Target, 7,8-dihydroneopterin aldolase from Chromatiales: MTDADQPLAPPLPTTLPTDRILVQGLEFETIIGILPAERETPQPLRVDLVLEVESFRRAVISEHIDQTVDYAAVSRRVMEIAREGRFQLVETLAERCCQALLAEFPVRRVTMRALKPHALAEAAGVGVEITREVATGEGA

Starting nanobody, numbered sequentially: DVQLQESGGGLVQAGGSLRLSCAASGSTFSINVMGWWRQAPGKEREFVARITSSGDIYLADSVKGRFTISIDSAENTLALQMNRLKPEDTAVYYCFASDDGVYWGQGTQVTVSS

Computed backbone of the complex, before any changes:
């Protein structure tokens, strides 16, 4: 009998661990907002993402990027959606990005913060943060 | 608006093959990504595969080596070739297409009997 063969008493965690991919401080210029100047001139948008995945375990064992979510690909998709959409509301931009990421990548949950760092002189930034996840039972 | 129609589902014995198709119509020339999700009874939806307009492919581990995804961009038709099917592959398979919005098909049933 070895210690590796003995069952451990399972802890009862208050939360189950989740693995997350982070994109912090993704900044790019895009058309966003409703003001006349905003419709004509790109402004900085700063995006933070938290992508919840089932596990990094297979990627760690294999050391293959195709066993994990590619955060560079995620970031490119966010910038592409924003630039093509030329959205009026940050809420709409954030919603569209989250839905695209949940569909295109094997992630269970996406939290996206999108801030306009220069839209209000008195603030370091204004914007939204939303969380979306894979819907149970949802069809088309 | 993009409309998606799946076809090719059905009943097959374990070890068999099926080919799913998803035809896209409407405003389709801006689609960046197409792919498949599936949902078995009583389970959460599971990612299956996606392909980008640049040809980048990702397959879920559970289907890697057995399933192949492809797109005919001239026809805007997505295919999923499913080989060596297992009872665990039984699910409704949903096609999706993504550009600046996400569009879903109605789903097609795949049933793999032992």

All structures here are modelled, so every binding effect is a prediction rather than a measurement.

## Mutant 1

With leucine in place of Phe96, arginine in place of Asp100 and threonine in place of Gly101, all in CDR3, the binder plausibly binds far worse, and no reliable pose emerges. Originally, Phe96 rests against target Ala103 and Glu104, and the Asp100 backbone hydrogen-bonds to target Arg96, which Gly101 only grazes. Lost ring packing or repulsion between arginines could be responsible.

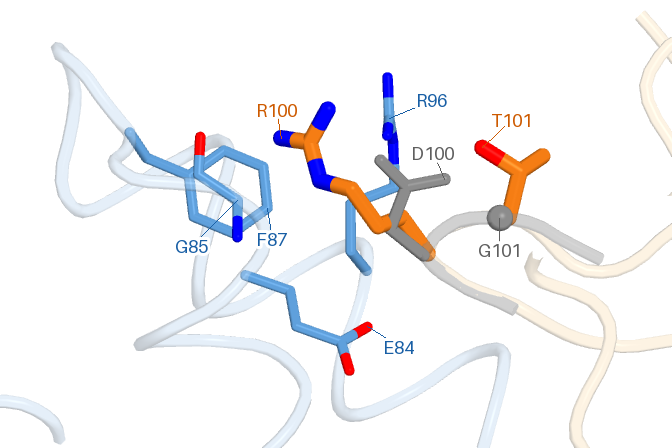
Arg100 and Thr101 overlaid on the parent pose near target Arg96, with old side chains gray, new ones orange and target residues blue. Throughout, dashed lines are the polar contacts of just the one model drawn; the text goes by what most predictions agree on, which may be fewer bonds.

## Mutant 2

When serine stands in place of Asn32 (CDR1), lysine in place of Tyr58 (CDR2) and aspartate in place of Ser98 (CDR3), predicted binding strengthens. Ser32 hydrogen-bonds to target Arg77, which asparagine only brushed. Lys58 trades packing on target Pro106 for hydrogen bonds to the backbone of target Asp66 and Thr68.

Asp98 gives up serine's hydrogen bond to target Glu104 but forms salt bridges with target Arg77 and Arg96, which may outweigh the like charge of Glu104. The backbone of binder Asp99 also gains a hydrogen bond to that Arg96. The three replacements share the credit, and this becomes the parent sequence.

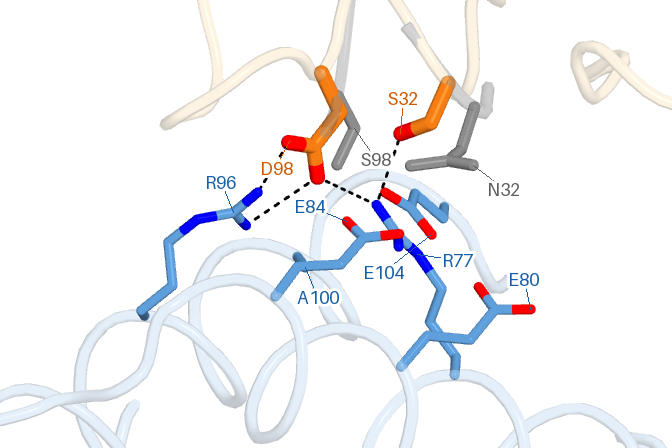
Asp98 and Ser32 with target Arg77, Arg96 and Glu104.

## Mutant 3

Tyrosine in place of Phe96 with glutamate in place of Asp100 is predicted to weaken binding greatly, leaving no credible pose. Both look conservative, but the added hydroxyl may fit poorly where phenylalanine meets target Ala103.

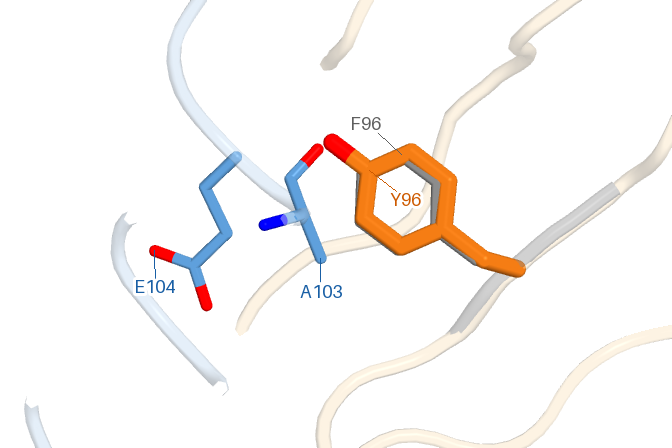
Tyr96 overlaid on the parent pose beside target Ala103 and Glu104.

## Mutant 4

With phenylalanine in place of Ser32 and asparagine in place of Asp100, predicted binding moves downward. The ring lies against target Arg77 and Glu104 but cannot supply serine's hydrogen bond. Binder residues 99 and 100 also lose their backbone hydrogen bonds to target Arg96, so packing seems a poor exchange for polar contacts here.

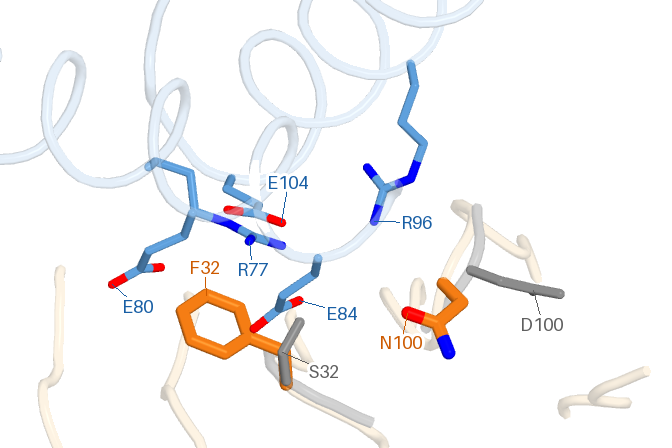
Phe32 and Asn100 with target Arg77, Arg96 and Glu104.

## Mutant 5

For leucine in place of Val33 (CDR1) and asparagine in place of Asp98, the computed verdict is sharply reduced binding, without a dependable pose. Leucine may crowd target Glu104, where valine packs, and neutral asparagine cannot form salt bridges to the target arginines.

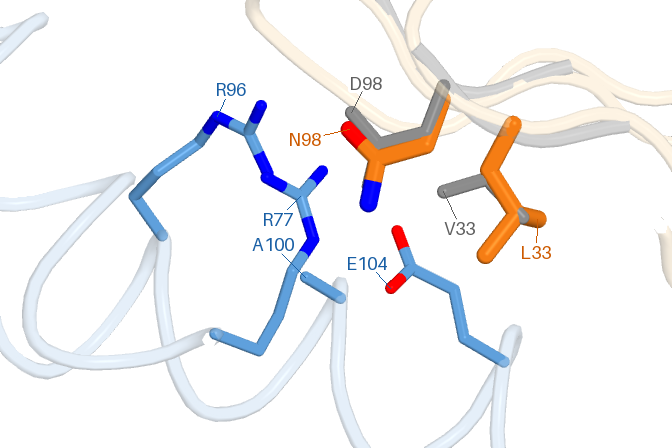
Asn98 and Leu33 overlaid on the parent pose near target Arg77, Arg96 and Glu104.

## Mutant 6

Tyrosine in place of Ser32 with aspartate in place of Gly101 is expected to hinder binding severely. No pose is trustworthy, but a ring may be too bulky beside target Arg77, and CDR3 may need glycine's flexibility.

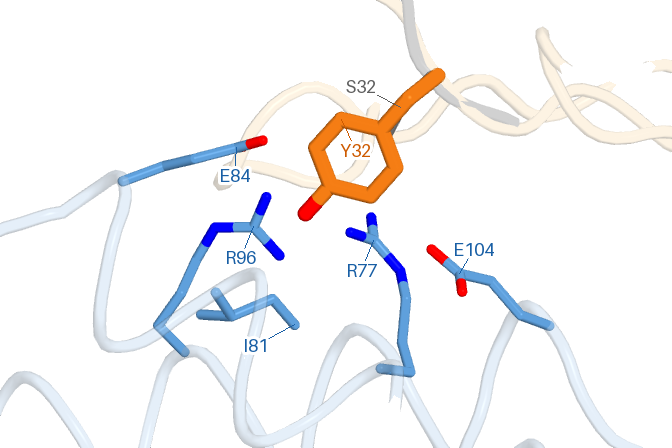
Tyr32 overlaid on the parent pose near target Arg77 and Glu104.

## Mutant 7

With alanine in place of Ser32 and glutamate in place of Asp98, the binder is modelled as binding far worse, its placement uncertain. Alanine lacks the hydroxyl for target Arg77, while glutamate keeps the charge but may carry it too far for the paired salt bridges.

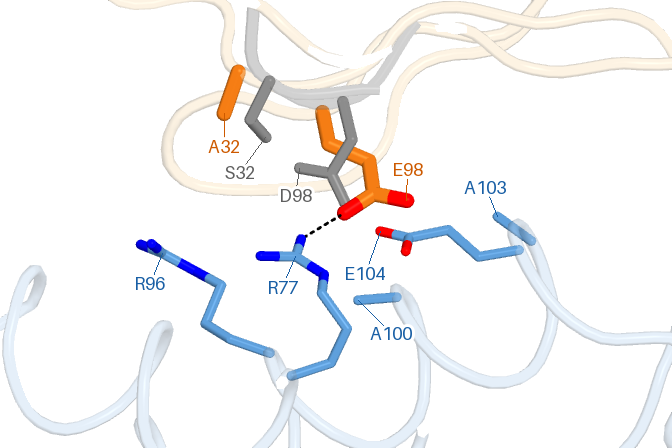
Glu98 and Ala32 with target Arg77, Arg96 and Glu104.

## Mutant 8

When alanine is put in place of Val33, methionine in place of Phe96 and asparagine in place of Asp100, predicted binding weakens drastically. Val33 and Phe96 both lean on target Glu104, so changing both may undermine that packing, though no firm pose confirms it.

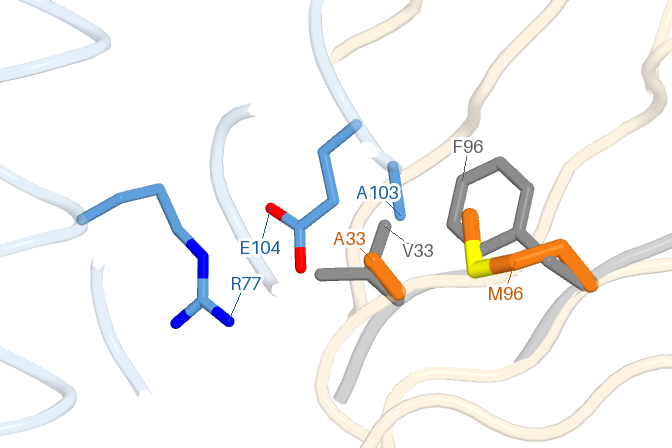
Met96 and Ala33 with target Ala103 and Glu104.

## Mutant 9

Proline in place of Val33 with tyrosine in place of Phe96 is predicted to weaken binding greatly, and docking becomes unreliable. The same pair facing target Glu104 is disturbed, and proline could also distort the binder's backbone.

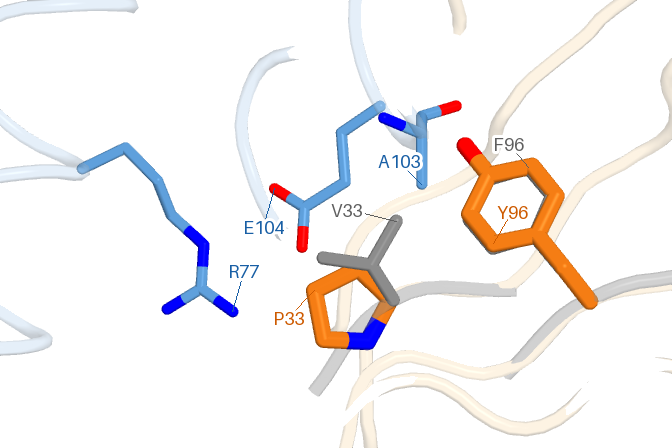
Tyr96 and Pro33 overlaid on the parent pose near target Ala103 and Glu104.

## Mutant 10

With tyrosine in place of Phe96 and threonine in place of Val102 (CDR3), predicted binding falls steeply, with no settled pose. Val102 normally sits against target Gln99 and Ala103. Each replacement adds a hydroxyl near that alanine's methyl group, where it may lack a partner.

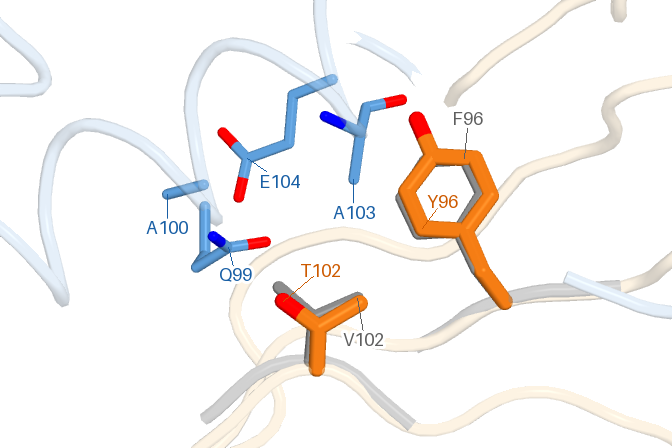
Thr102 and Tyr96 overlaid on the parent pose near target Gln99 and Ala103.

## Mutant 11

For lysine in place of Ser32, glutamate in place of Gly101 and phenylalanine in place of Val102, the computed verdict is much poorer binding. Lacking a convincing pose, I can only suggest that lysine repels target Arg77, or that the larger CDR3 residues crowd the target helix.

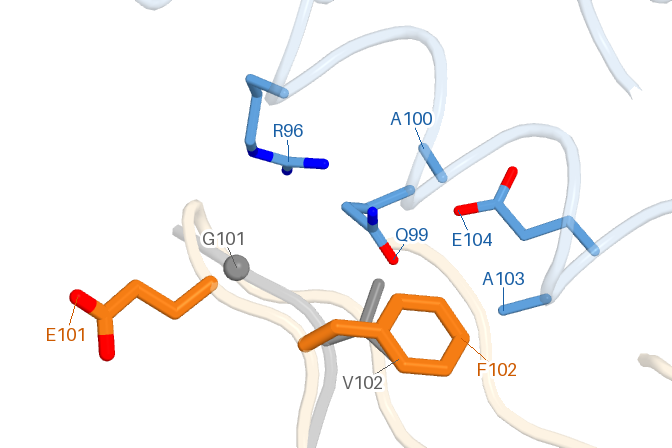
Phe102 and Glu101 overlaid on the parent pose near target Arg96, Gln99 and Ala103.

## Mutant 12

Lysine in place of Arg50 with threonine in place of Ile57, both in CDR2, is expected to help binding. Arg50 only packs against target Glu104 in the parent, whereas Lys50 also hydrogen-bonds to its backbone. Neither residue at position 57 touches the target consistently.

The pose shifts: framework Arg45 gains a hydrogen bond to the backbone of target Leu102, while binder Trp37 and Phe47 lose packing on target Val134 and Phe105, respectively. The new backbone bonds may explain the gain, and both replacements enter the parent sequence.

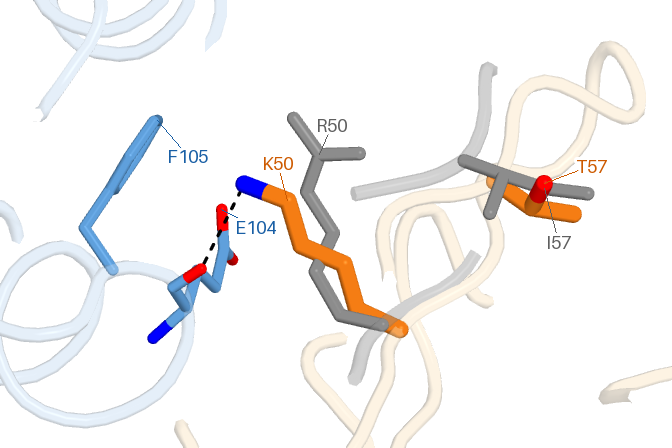
Lys50 and Thr57 with target Glu104 and Phe105.

## Mutant 13

With arginine in place of Lys50 and serine in place of Asp98, the binder plausibly binds far worse. These reversions remove both salt bridges at position 98 and the hydrogen bonds from binder positions 45 and 50 to the target backbone. Ser98 regains its hydrogen bond to target Glu104, apparently too little compensation.

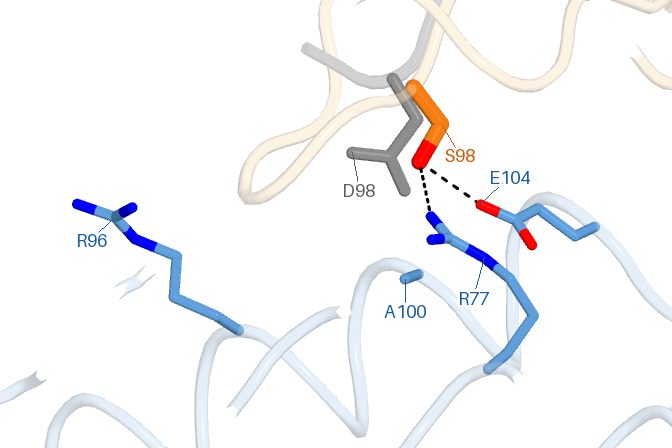
Ser98 with target Arg77, Arg96 and Glu104.

## Mutant 14

When tyrosine returns in place of Lys58 and serine in place of Asp98, predicted binding weakens. Tyrosine finds no lasting contact where lysine bonded to the backbone of target Asp66. Ser98 hydrogen-bonds to target Arg77 and Glu104, probably a weaker arrangement than the salt bridges. The drop is milder than in mutant 13, consistent with Lys50 being worth keeping.

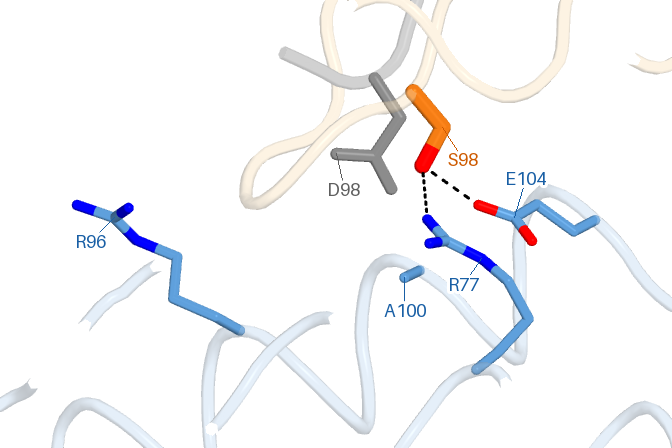
Ser98 among target Arg77, Arg96, Ala100 and Glu104.

## Mutant 15

Histidine in place of Lys50 with tyrosine in place of Asp98 is predicted to weaken binding greatly, yielding no reliable pose. Histidine may not reach the backbone of target Glu104, and tyrosine puts uncharged bulk between the target arginines.

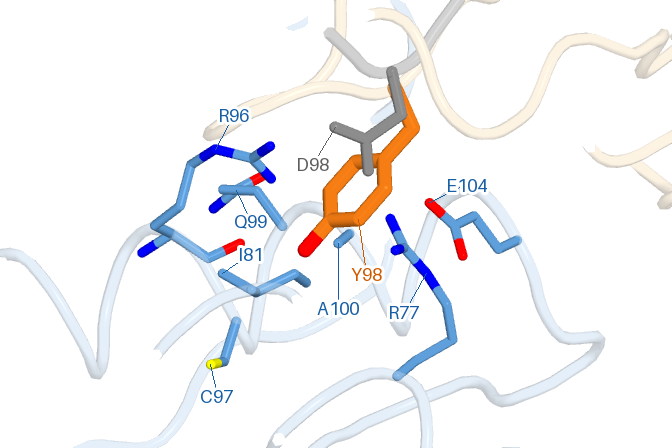
Tyr98 overlaid on the parent pose near target Arg77, Arg96 and Glu104.

## Mutant 16

With tyrosine in place of Ser32, serine in place of Phe96 and isoleucine in place of Asp100, predicted binding drops sharply and the pose is unresolved. Removing the ring from target Ala103 while adding one beside target Arg77 could spoil both patches.

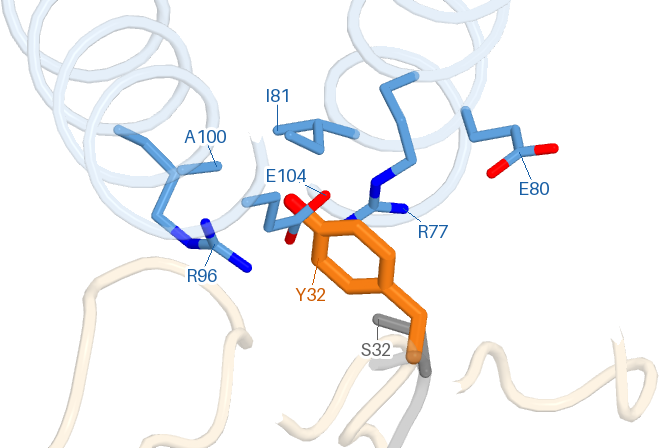
Tyr32 overlaid on the parent pose near target Arg77 and Glu104.

## Mutant 17

For aspartate in place of Thr52 (CDR2) and asparagine in place of Asp100, the computed verdict is improved binding, and both join the parent sequence. The contacts do not explain this: position 52 makes no persistent contact before or after, and Asn100 merely grazes target Arg96, losing the backbone hydrogen bond. Asn100 also appears in mutants 4 and 8, so their companion replacements become the likelier culprits.

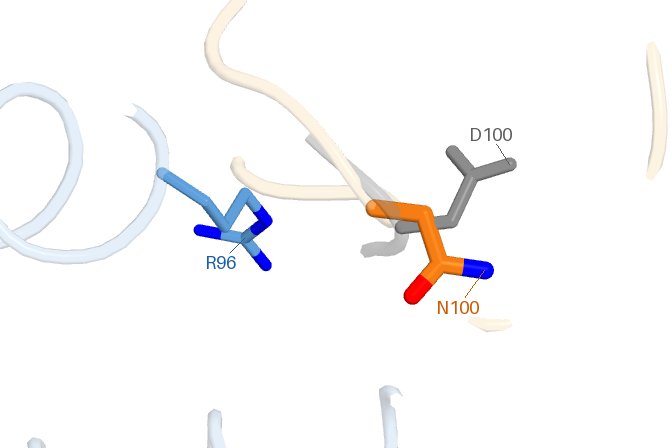
Asn100 beside target Arg96.

## Mutant 18

Isoleucine in place of Phe96 with phenylalanine in place of Val102 is expected to hinder binding severely, with no credible pose. Both remain hydrophobic, so the packing around target Ala103 seems to depend on shape as well.

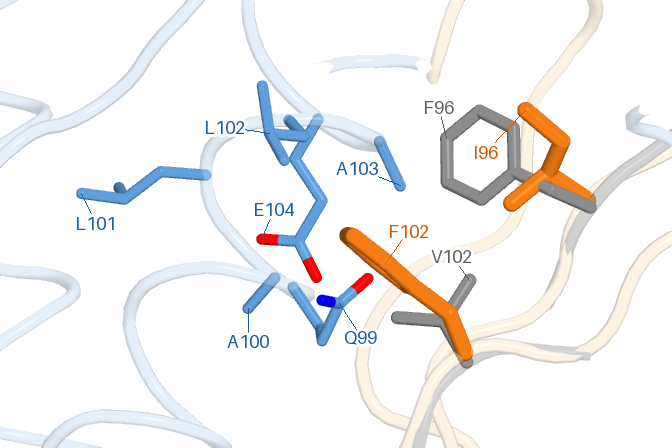
Phe102 and Ile96 overlaid on the parent pose near target Gln99, Ala103 and Glu104.

## What the target wants

The best design is mutant 17, confidently modelled and predicted to bind far better than the start: DVQLQESGGGLVQAGGSLRLSCAASGSTFSISVMGWWRQAPGKEREFVAKIDSSGDTKLADSVKGRFTISIDSAENTLALQMNRLKPEDTAVYYCFADDNGVYWGQGTQVTVSS

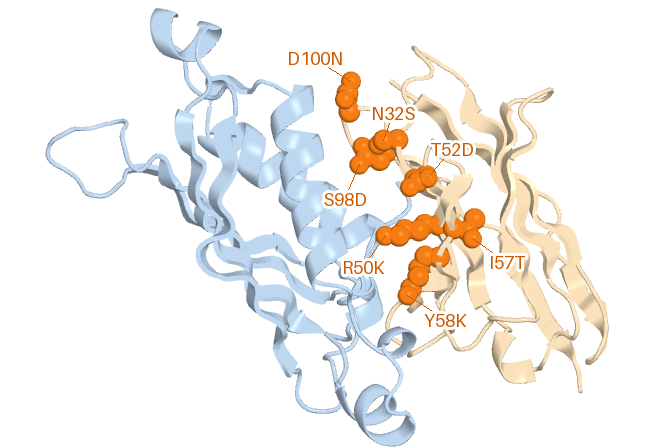
The final complex, target pale blue and binder pale orange, with side chains changed from the start as orange spheres.

The predictions favor a snug nonpolar surface over target Gln99, Ala103 and Glu104, built from binder Val33, Trp37, Phe96, Val102 and Trp104. Beside it, they favor a short acid, Asp98, between target Arg77 and Arg96, and a small hydroxyl, Ser32, for Arg77.

Binder Trp37, Arg45 and Lys50 donate hydrogen bonds to the target backbone from Leu102 to Glu104. Framework Glu44 and Lys64 add salt bridges to target Arg108 and Asp66, although neither is varied here. Binder Lys58 is retained without a steady contact in the final model, and position 100 tolerates a neutral amide.

The predictions argue against replacing binder Val33, Phe96, Gly101 or Val102, putting bulk or positive charge at position 32, and lengthening or neutralizing Asp98. Since every mutant combines replacements, each individual preference remains an inference.